# A minibinder on the sheet and helices of an annelid lipid-binding domain

The surface covered by the binder consisted of several β-strands and a neighbouring helical patch. It belonged to a lipocalin/cytosolic fatty-acid binding domain-containing protein from Annelida, and the binder was a 66-residue miniprotein.

Target sequence: FAKTLGVPWLVRKLASKSYPTLEITQNGDEFSSKLVSLMHTFDVKFTVGTEFEERQPNGVVMKIMPRWEGDKLVMDYRPKNPGEAKDQTMIREMVDDELVLTAIVDNIVSKRFFKRLE

Starting binder: QKENEILKYSQEKIIIIIKLGNKIIIVIFDADSDDFADKAAKTYESLLEQGYEEEAEIFLYLFFYF

Backbone model:
């Protein structure tokens, strides 16, 4: 990934200063979610409890199962082809009017804090 | 969350927690910080120098794609 493209490319990409943005529409358990990240735009529709598939920017297809844990939307990712990628957990929750997106892969956790626009 | 309404959000902060055996590295990024790119690159390079190649790649994946 970074090894293939080199550190200078990494620095230039990060210097773009693009803020990730997230648009969400919810009707019960039916979601439409558009996440614009630094490398990729995830534009998906899903229903909680129904597995769906998504191709990641690295070309790997992930099977994703959305589920509720209390008030948290938890999405379990696993590669469609075993061994092509690590399993991953994505958690979306509201904390004090902020949307917090938590991503967990192995021993690394990222928490992204999103402020409501307008 | 409200039904039938498009809710728009903009990211303002990332906290990445890296557990490496008996130590924990916590890196905080404010999205409008002038040192954002340099800090991320230094974190990646530091993980590589310490021999944590897999963790370095996961760090970038989580940072760039989400």
């Amino acid at each position: 990934f970074a090894k293939t493209l080199g550190v200078p490319w990494l620095v230039r990409k990060l210097a773009s200063k693009s803020y990730p943005t997230l648009e969400i529409t919810q009707n019960g358990d039916e979601f439409s979610s558009k996440l614009v990240s630094l490398m990729h735009t995830f534009d998906v529709k899903f229903t909680v409890g129904t597995e769906f598939e998504e191709r990641q920017p690295n070309g790997v297809v992930m099977k994703i199962m959305p589920r509720w844990e209390g008030d948290k939307l938890v999405m379990d990712y696993r590669p469609k082809n075993p061994g092509e990628a690590k399993d991953q957990t994505m958690i979306r929750e509201m904390v004090d009017d902020e949307l917090v997106l938590t991503a967990i892969v192995d021993n690394i956790v990222s928490k992204r804090f999103f402020k409501r626009l307008e | 969350q409200k039904e039938n309404e498009i809710l728009k959000y903009s990211q303002e902060k990332i906290i990445i927690i890296i557990k490496l055996g008996n130590k924990i590295i916590i890196v905080i990024f404010d999205a409008d910080s002038d040192d954002f790119a340099d800090k991320a690159a230094k974190t990646y390079e530091s993980l590589l120098e310490q021999g944590y190649e897999e963790e370095a790649e996961i760090f970038l994946y989580l940072f760039f794609y989400f």

The binder's first strand lay along the target's strands, held by backbone hydrogen bonds, while its second helix and C-terminal tail reached an adjoining, partly hydrophobic surface. All the structures and binding effects that follow were computed, and however reasonable they look, none was measured. A script chose the substitutions, always in the binder, and each mutant was built on the best design so far, the current lead, and compared with it.

## The binder's first strand and its surroundings

The first mutant combined I6L, L7I and I18D, and it was predicted to destabilize the complex severely. No reliable binding arrangement emerged, so the new side chains could not be inspected. Binder L7 had shared a backbone hydrogen bond with target I24, and binder I18 had rested against target I108. Putting a charge at that hydrophobic contact was a plausible cause, though not an isolated one.

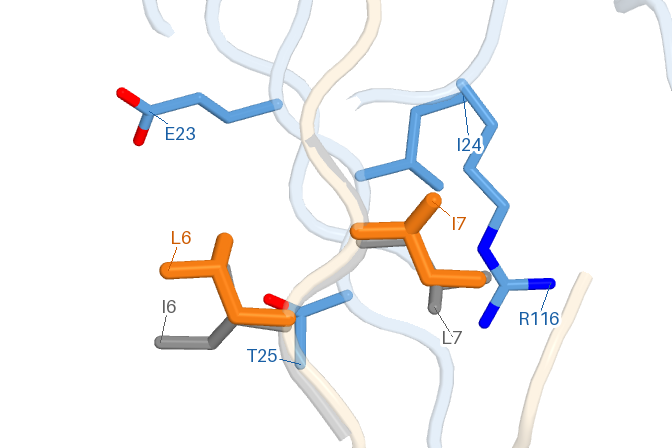
Binder substitutions L7I and I6L near target E23, I24, T25 and R116, with old side chains in gray, new ones in orange and target residues in blue. Here and below, any dashes link polar atoms that lie close in one sampled model; only those that persist from model to model count as bonds in the text.

E5D, S10E and E57R together outperformed the starting design in silico and became the current lead. Binder E10 kept the serine's backbone bond to target K115 and its contact with L117, and its longer side chain also reached target Y19. Binder D5 gave up a salt bridge to target R116, and binder R57 found no lasting partner. The added reach at position 10 may have helped, but the credit belonged to the set.

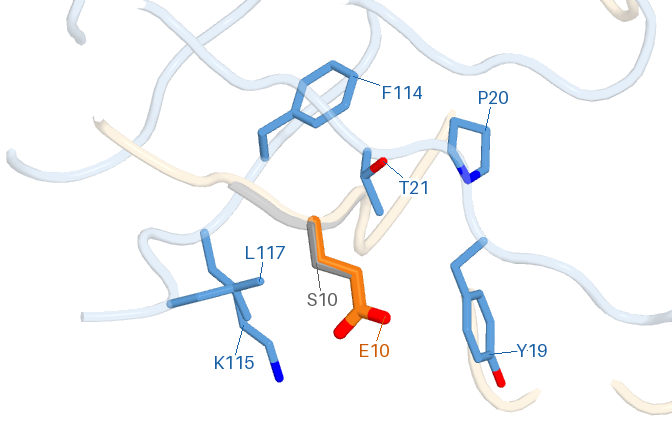
Binder S10E among target Y19, T21, K115 and L117.

Next came K8I, K13A and K19Y, a mutant that underperformed in silico. The backbone bonds at all three positions survived. However, binder I8 lost side-chain contact with target L117, and binder A13 no longer lay against target F113. Binder Y19 added contact with target N107, apparently too little to compensate. The long aliphatic stems of the lysines may have been useful packing surfaces.

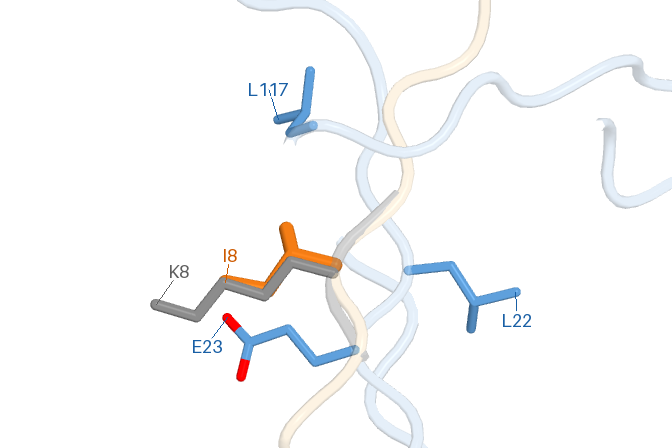
Binder K8I beside target L22, E23 and L117.

## The strand and the helical patch

With I15S, A41D and F64I, the complex was predicted to be strongly destabilized. Binder S15 lost the isoleucine's contact with target F113. Binder F64 had nestled among target L10, K13, L14, L38 and M39, whereas I64 touched only target V11. Binder D41 gained a salt bridge to target R12, but the loss of hydrophobic contact in two regions probably outweighed it.

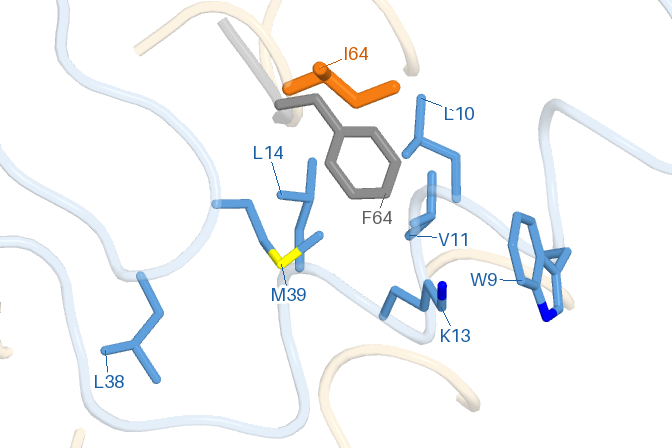
Binder F64I with target L10, V11, K13, L14, L38 and M39.

The mutant carrying K8D, I18N and F36L fell far below the current lead in silico, and the modelling could not place it on the target with confidence. Binder K8 had lain against target E23 and L117, so an aspartate there might have been repelled by the glutamate. Binder I18 had touched target I108, and binder F36 target L14. For a second time, a polar residue at position 18 accompanied the loss of a credible complex, again in company with other changes.

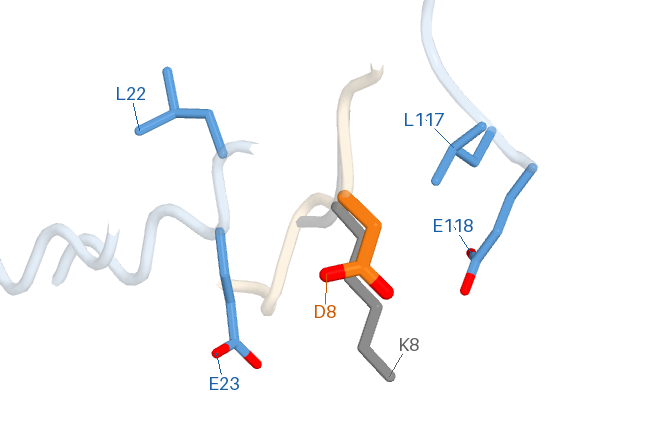
Binder K8D near target E23, L117 and E118.

Y9E, I17F and E55H were jointly predicted to destabilize the complex. Binder Y9 had spread across target L22, I24, L99, F114, K115 and R116. Glutamate added a hydrogen bond to the backbone of target R116, but it lost side-chain contact with L22 and I24 and brought a charge into largely nonpolar surroundings, a likely cost. Binder F17 gained contact with target V109 and K111, while binder H55 stayed against target I108.

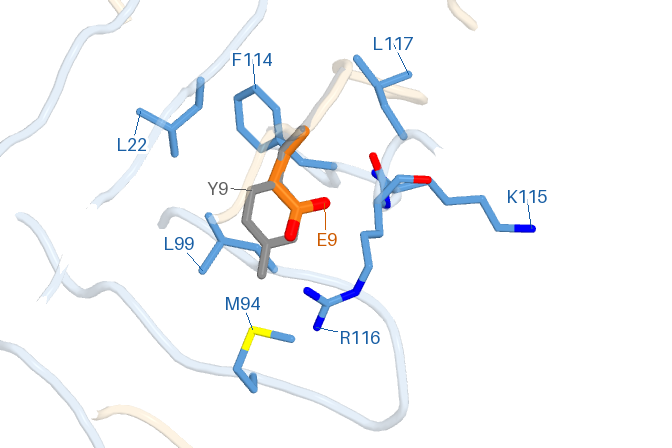
Binder Y9E facing target L22, L99, F114, K115 and R116.

## Around the target's loop at D106 and N107

L20N, tested alone, underperformed in silico. Both leucine and asparagine only grazed target N107, so the interface contacts did not explain the result. The leucine may have mattered to the binder's own fold.

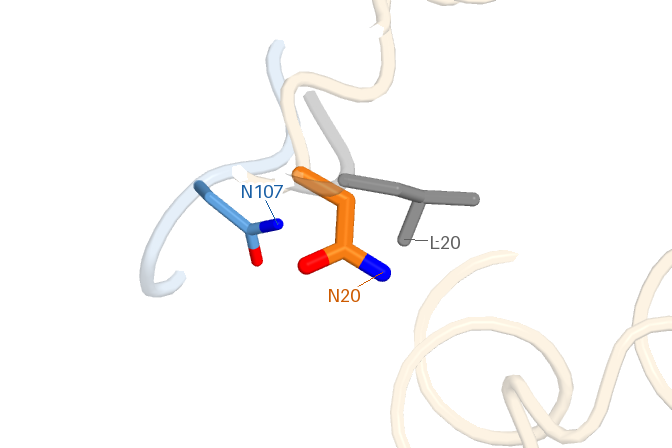
Binder L20N next to target N107.

The single substitution I58Q was predicted to destabilize the complex. From the second helix, binder I58 had fitted against target K86, V105, D106 and I108. Glutamine kept V105 and formed a hydrogen bond with D106, but it lost K86 and I108, and the nearby salt bridge from binder E54 to target K86 disappeared. This site seemed to value a branched hydrophobic side chain above an extra hydrogen bond.

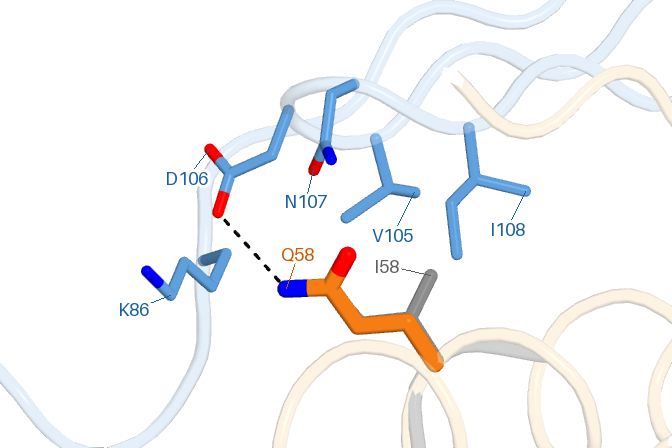
Binder I58Q amid target K86, V105, D106 and I108.

## The middle of the strand and the C-terminal region

E12K left the predicted stability essentially unchanged, and it was not carried forward. Binder E12 had sat near the like charge of target E98, and lysine turned that into a salt bridge while retaining the backbone bond to target F113. Contact with target K115 was lost. An exposed ion pair competes with water, which may be why the better charge match brought no clear gain.

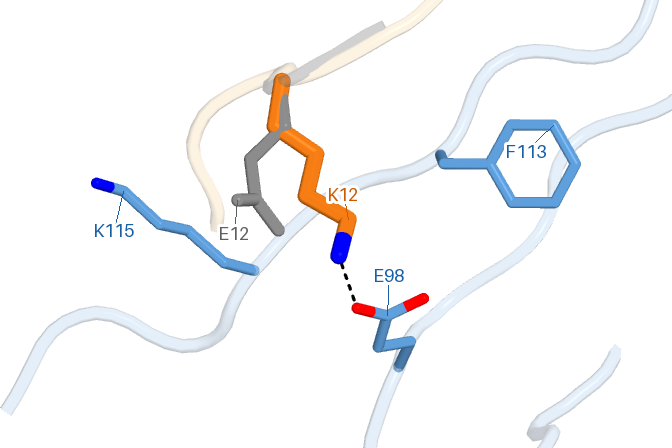
Binder E12K with target E98, F113 and K115.

Y65Q was predicted to stabilize the complex, and this mutant became the current lead. Binder Y65 had touched target M39, H40, Q56 and P57, with a backbone hydrogen bond to S37. Glutamine exchanged all of these for a hydrogen bond to target Q88, and binder F66 gained contact with target L35 and L101. The slimmer polar residue may have let the tail settle more comfortably.

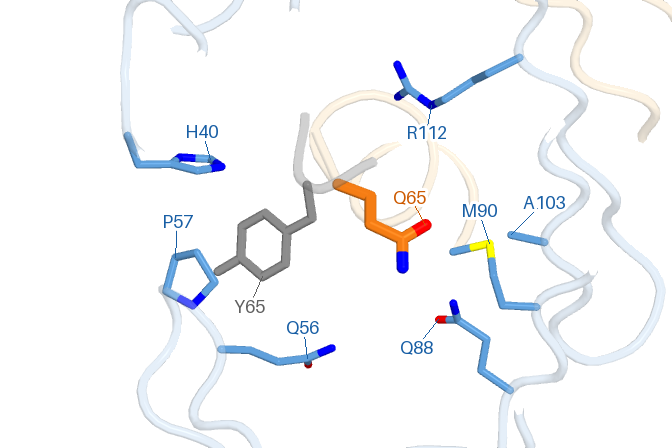
Binder Y65Q near target H40, Q56, P57 and Q88.

On its own, Q11E underperformed the new lead in silico. The glutamine's hydrogen bond to target R112 became a salt bridge, and contact with target F114 remained. Side-chain contact with target P20 was lost, however, as was the contact between binder F64 and target L10. In this background, the charge pair apparently did not repay those losses.

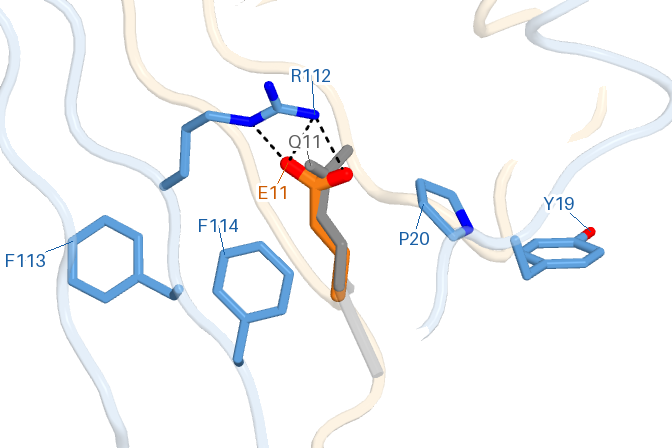
Binder Q11E beside target P20, R112 and F114.

For L60D, the prediction was a less stable complex. Binder L60 had no consistent partner in the current lead, and aspartate created a salt bridge with target R12. Meanwhile binder F64 traded target L10 for R12, and binder Y61 shifted its packing from target Q56 to Q88. The new charge may have drawn the helix away from a better position.

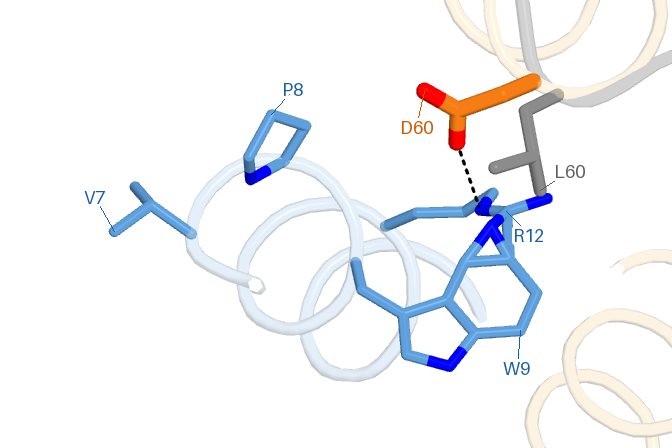
Binder L60D by target V7, P8, W9 and R12.

A mutant with E12R, I14Q and I17T outperformed the current lead in silico and replaced it. Binder R12 formed a salt bridge with target E98. Binder Q14 stayed against target R112 and added a hydrogen bond to S110, while binder T17 preserved the backbone bond to target V109. Since lysine at position 12 had made the same salt bridge without benefit, charge reversal alone seemed an insufficient explanation. The new hydrogen bond may have contributed, but no substitution was isolated.

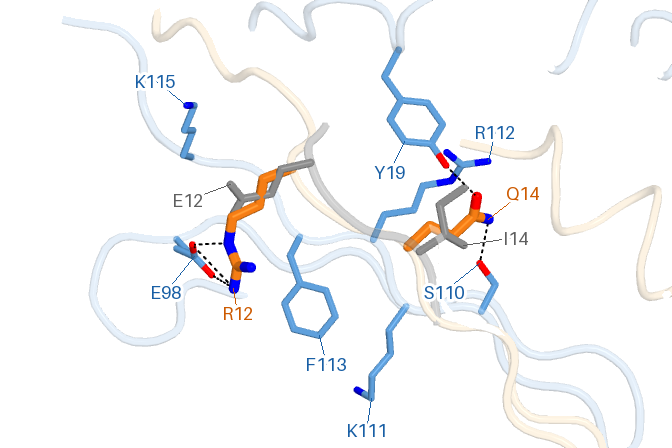
Binder E12R and I14Q with target E98, S110, R112 and F113.

## Along the paired strand and out to the tail

D5G, E10D and I15P were predicted to destabilize the complex drastically, leaving no trustworthy bound model. Binder D5 had only brushed target I24 and T25, but binder E10 had a backbone bond with target K115, and binder I15 had one with target K111 as well as contact with F113. Proline lacks an amide hydrogen and fits poorly within a paired strand, which made I15P the leading suspect, though an unproven one.

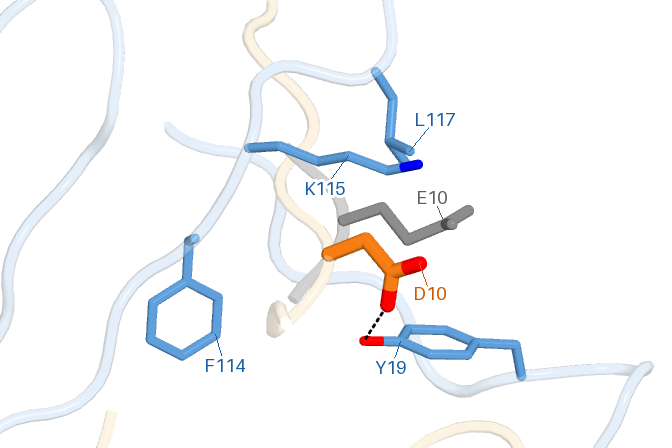
Binder E10D near target Y19, K115 and L117.

Q11E returned alongside F64L and F66P, and the combination was predicted to stabilize the complex, making it the current lead. Binder E11 formed a salt bridge with target R112, touched Y19 and F114, and shared a backbone bond with P20. Binder L64 lay against target K13 and L14. Binder P66 exchanged target L35 for F42 and P57, and its backbone bonded to R112. Because Q11E alone had underperformed in an earlier background, the gain may have come from the C-terminal changes, or from a glutamate that helped only in this setting.

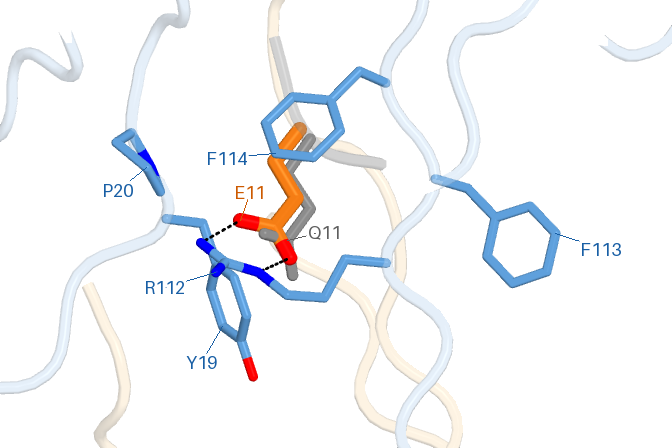
Binder Q11E with target Y19, P20, R112 and F114.

The set K8I, Y9E and E11Y underperformed by a wide margin in silico. Binder I8 kept its contacts this time. Binder E9, however, lost target I24, M94 and K115, and binder Y11 gave up the salt bridge to target R112. The salt bridge between binder E10 and target K115 also vanished. Weakening neighbouring anchors together probably accounted for the large drop.

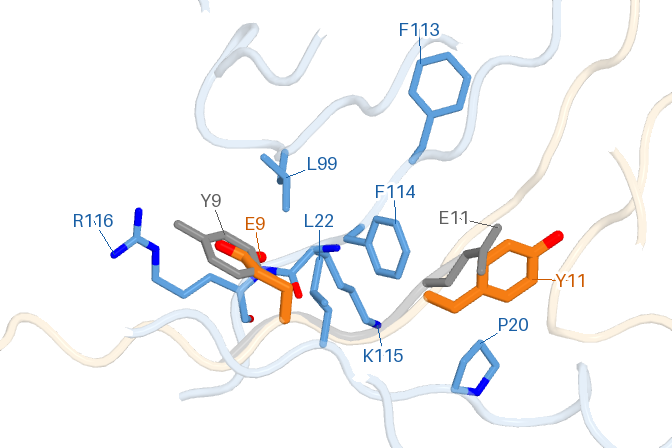
Binder Y9E and E11Y facing target P20, L99, F114, K115 and R116.

K19P performed about as well as the current lead in silico and was not kept. Binder K19 had made backbone hydrogen bonds with target N107, and proline replaced them with nonpolar contact against target N107 and I108. Here, at the end of the paired stretch, the exchange appeared to be roughly even.

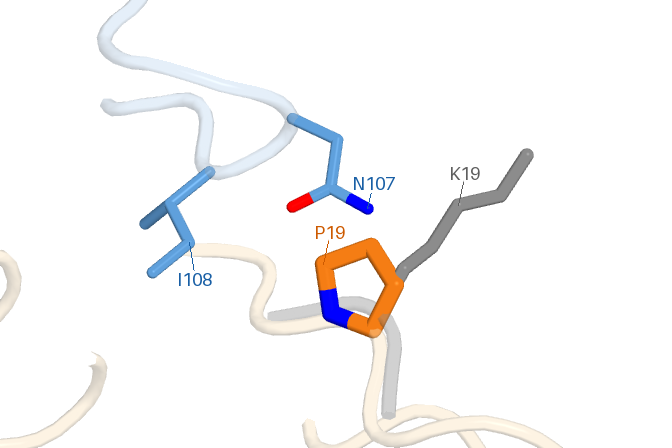
Binder K19P beside target N107 and I108.

## What this target wants

The best design overall was the lead that acquired Q11E, F64L and F66P, having inherited E5D, S10E, E57R, Y65Q, E12R, I14Q and I17T. It far outperformed the starting design in silico, with a confidently modelled interface.

Final binder: QKENDILKYEERKQIITIKLGNKIIIVIFDADSDDFADKAAKTYESLLEQGYEEEARIFLYLFLQP

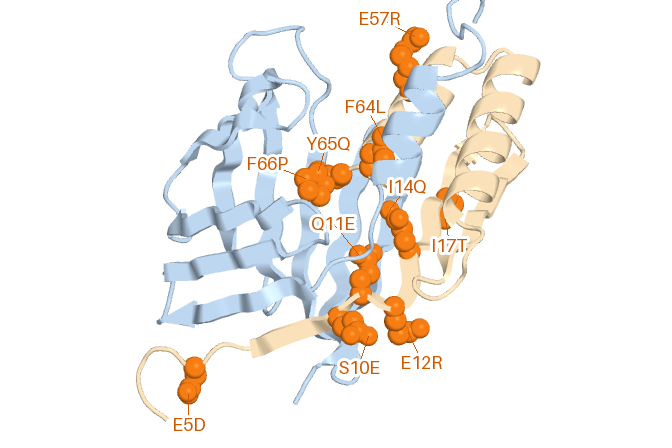
The whole final complex, with the target in pale blue, the binder in pale orange and side chains that differ from the start as orange spheres.

The predictions favored an unbroken strand from binder position 7 to 19, paired through its backbone with target P20, L22 and I24 and with the stretch from N107 to L117. They favored an aromatic residue at binder position 9, against target L99 and F114, and hydrophobic residues at 15, against target F113, and at 18, against target I108. Those preferences came from combined substitutions. The case for a hydrophobic residue at binder position 58, facing target V105 and I108, rested on a single substitution.

Among the polar positions, the best model kept binder K8 and K13 for packing, matched binder E10, E11 and R12 with target K115, R112 and E98, and set binder Q14 against target S110. At the C-terminus, the predictions favored glutamine at binder position 65, near target Q88, and accommodated leucine at 64 against target L14 and proline at 66 against target F42 and P57.

They argued against polar or charged replacements for the hydrophobic anchors, asparagine at binder position 20, aspartate at 60, and probably proline in the middle of the strand. A new salt bridge was not enough in itself, since none of the single substitutions that created one was predicted to stabilize the complex.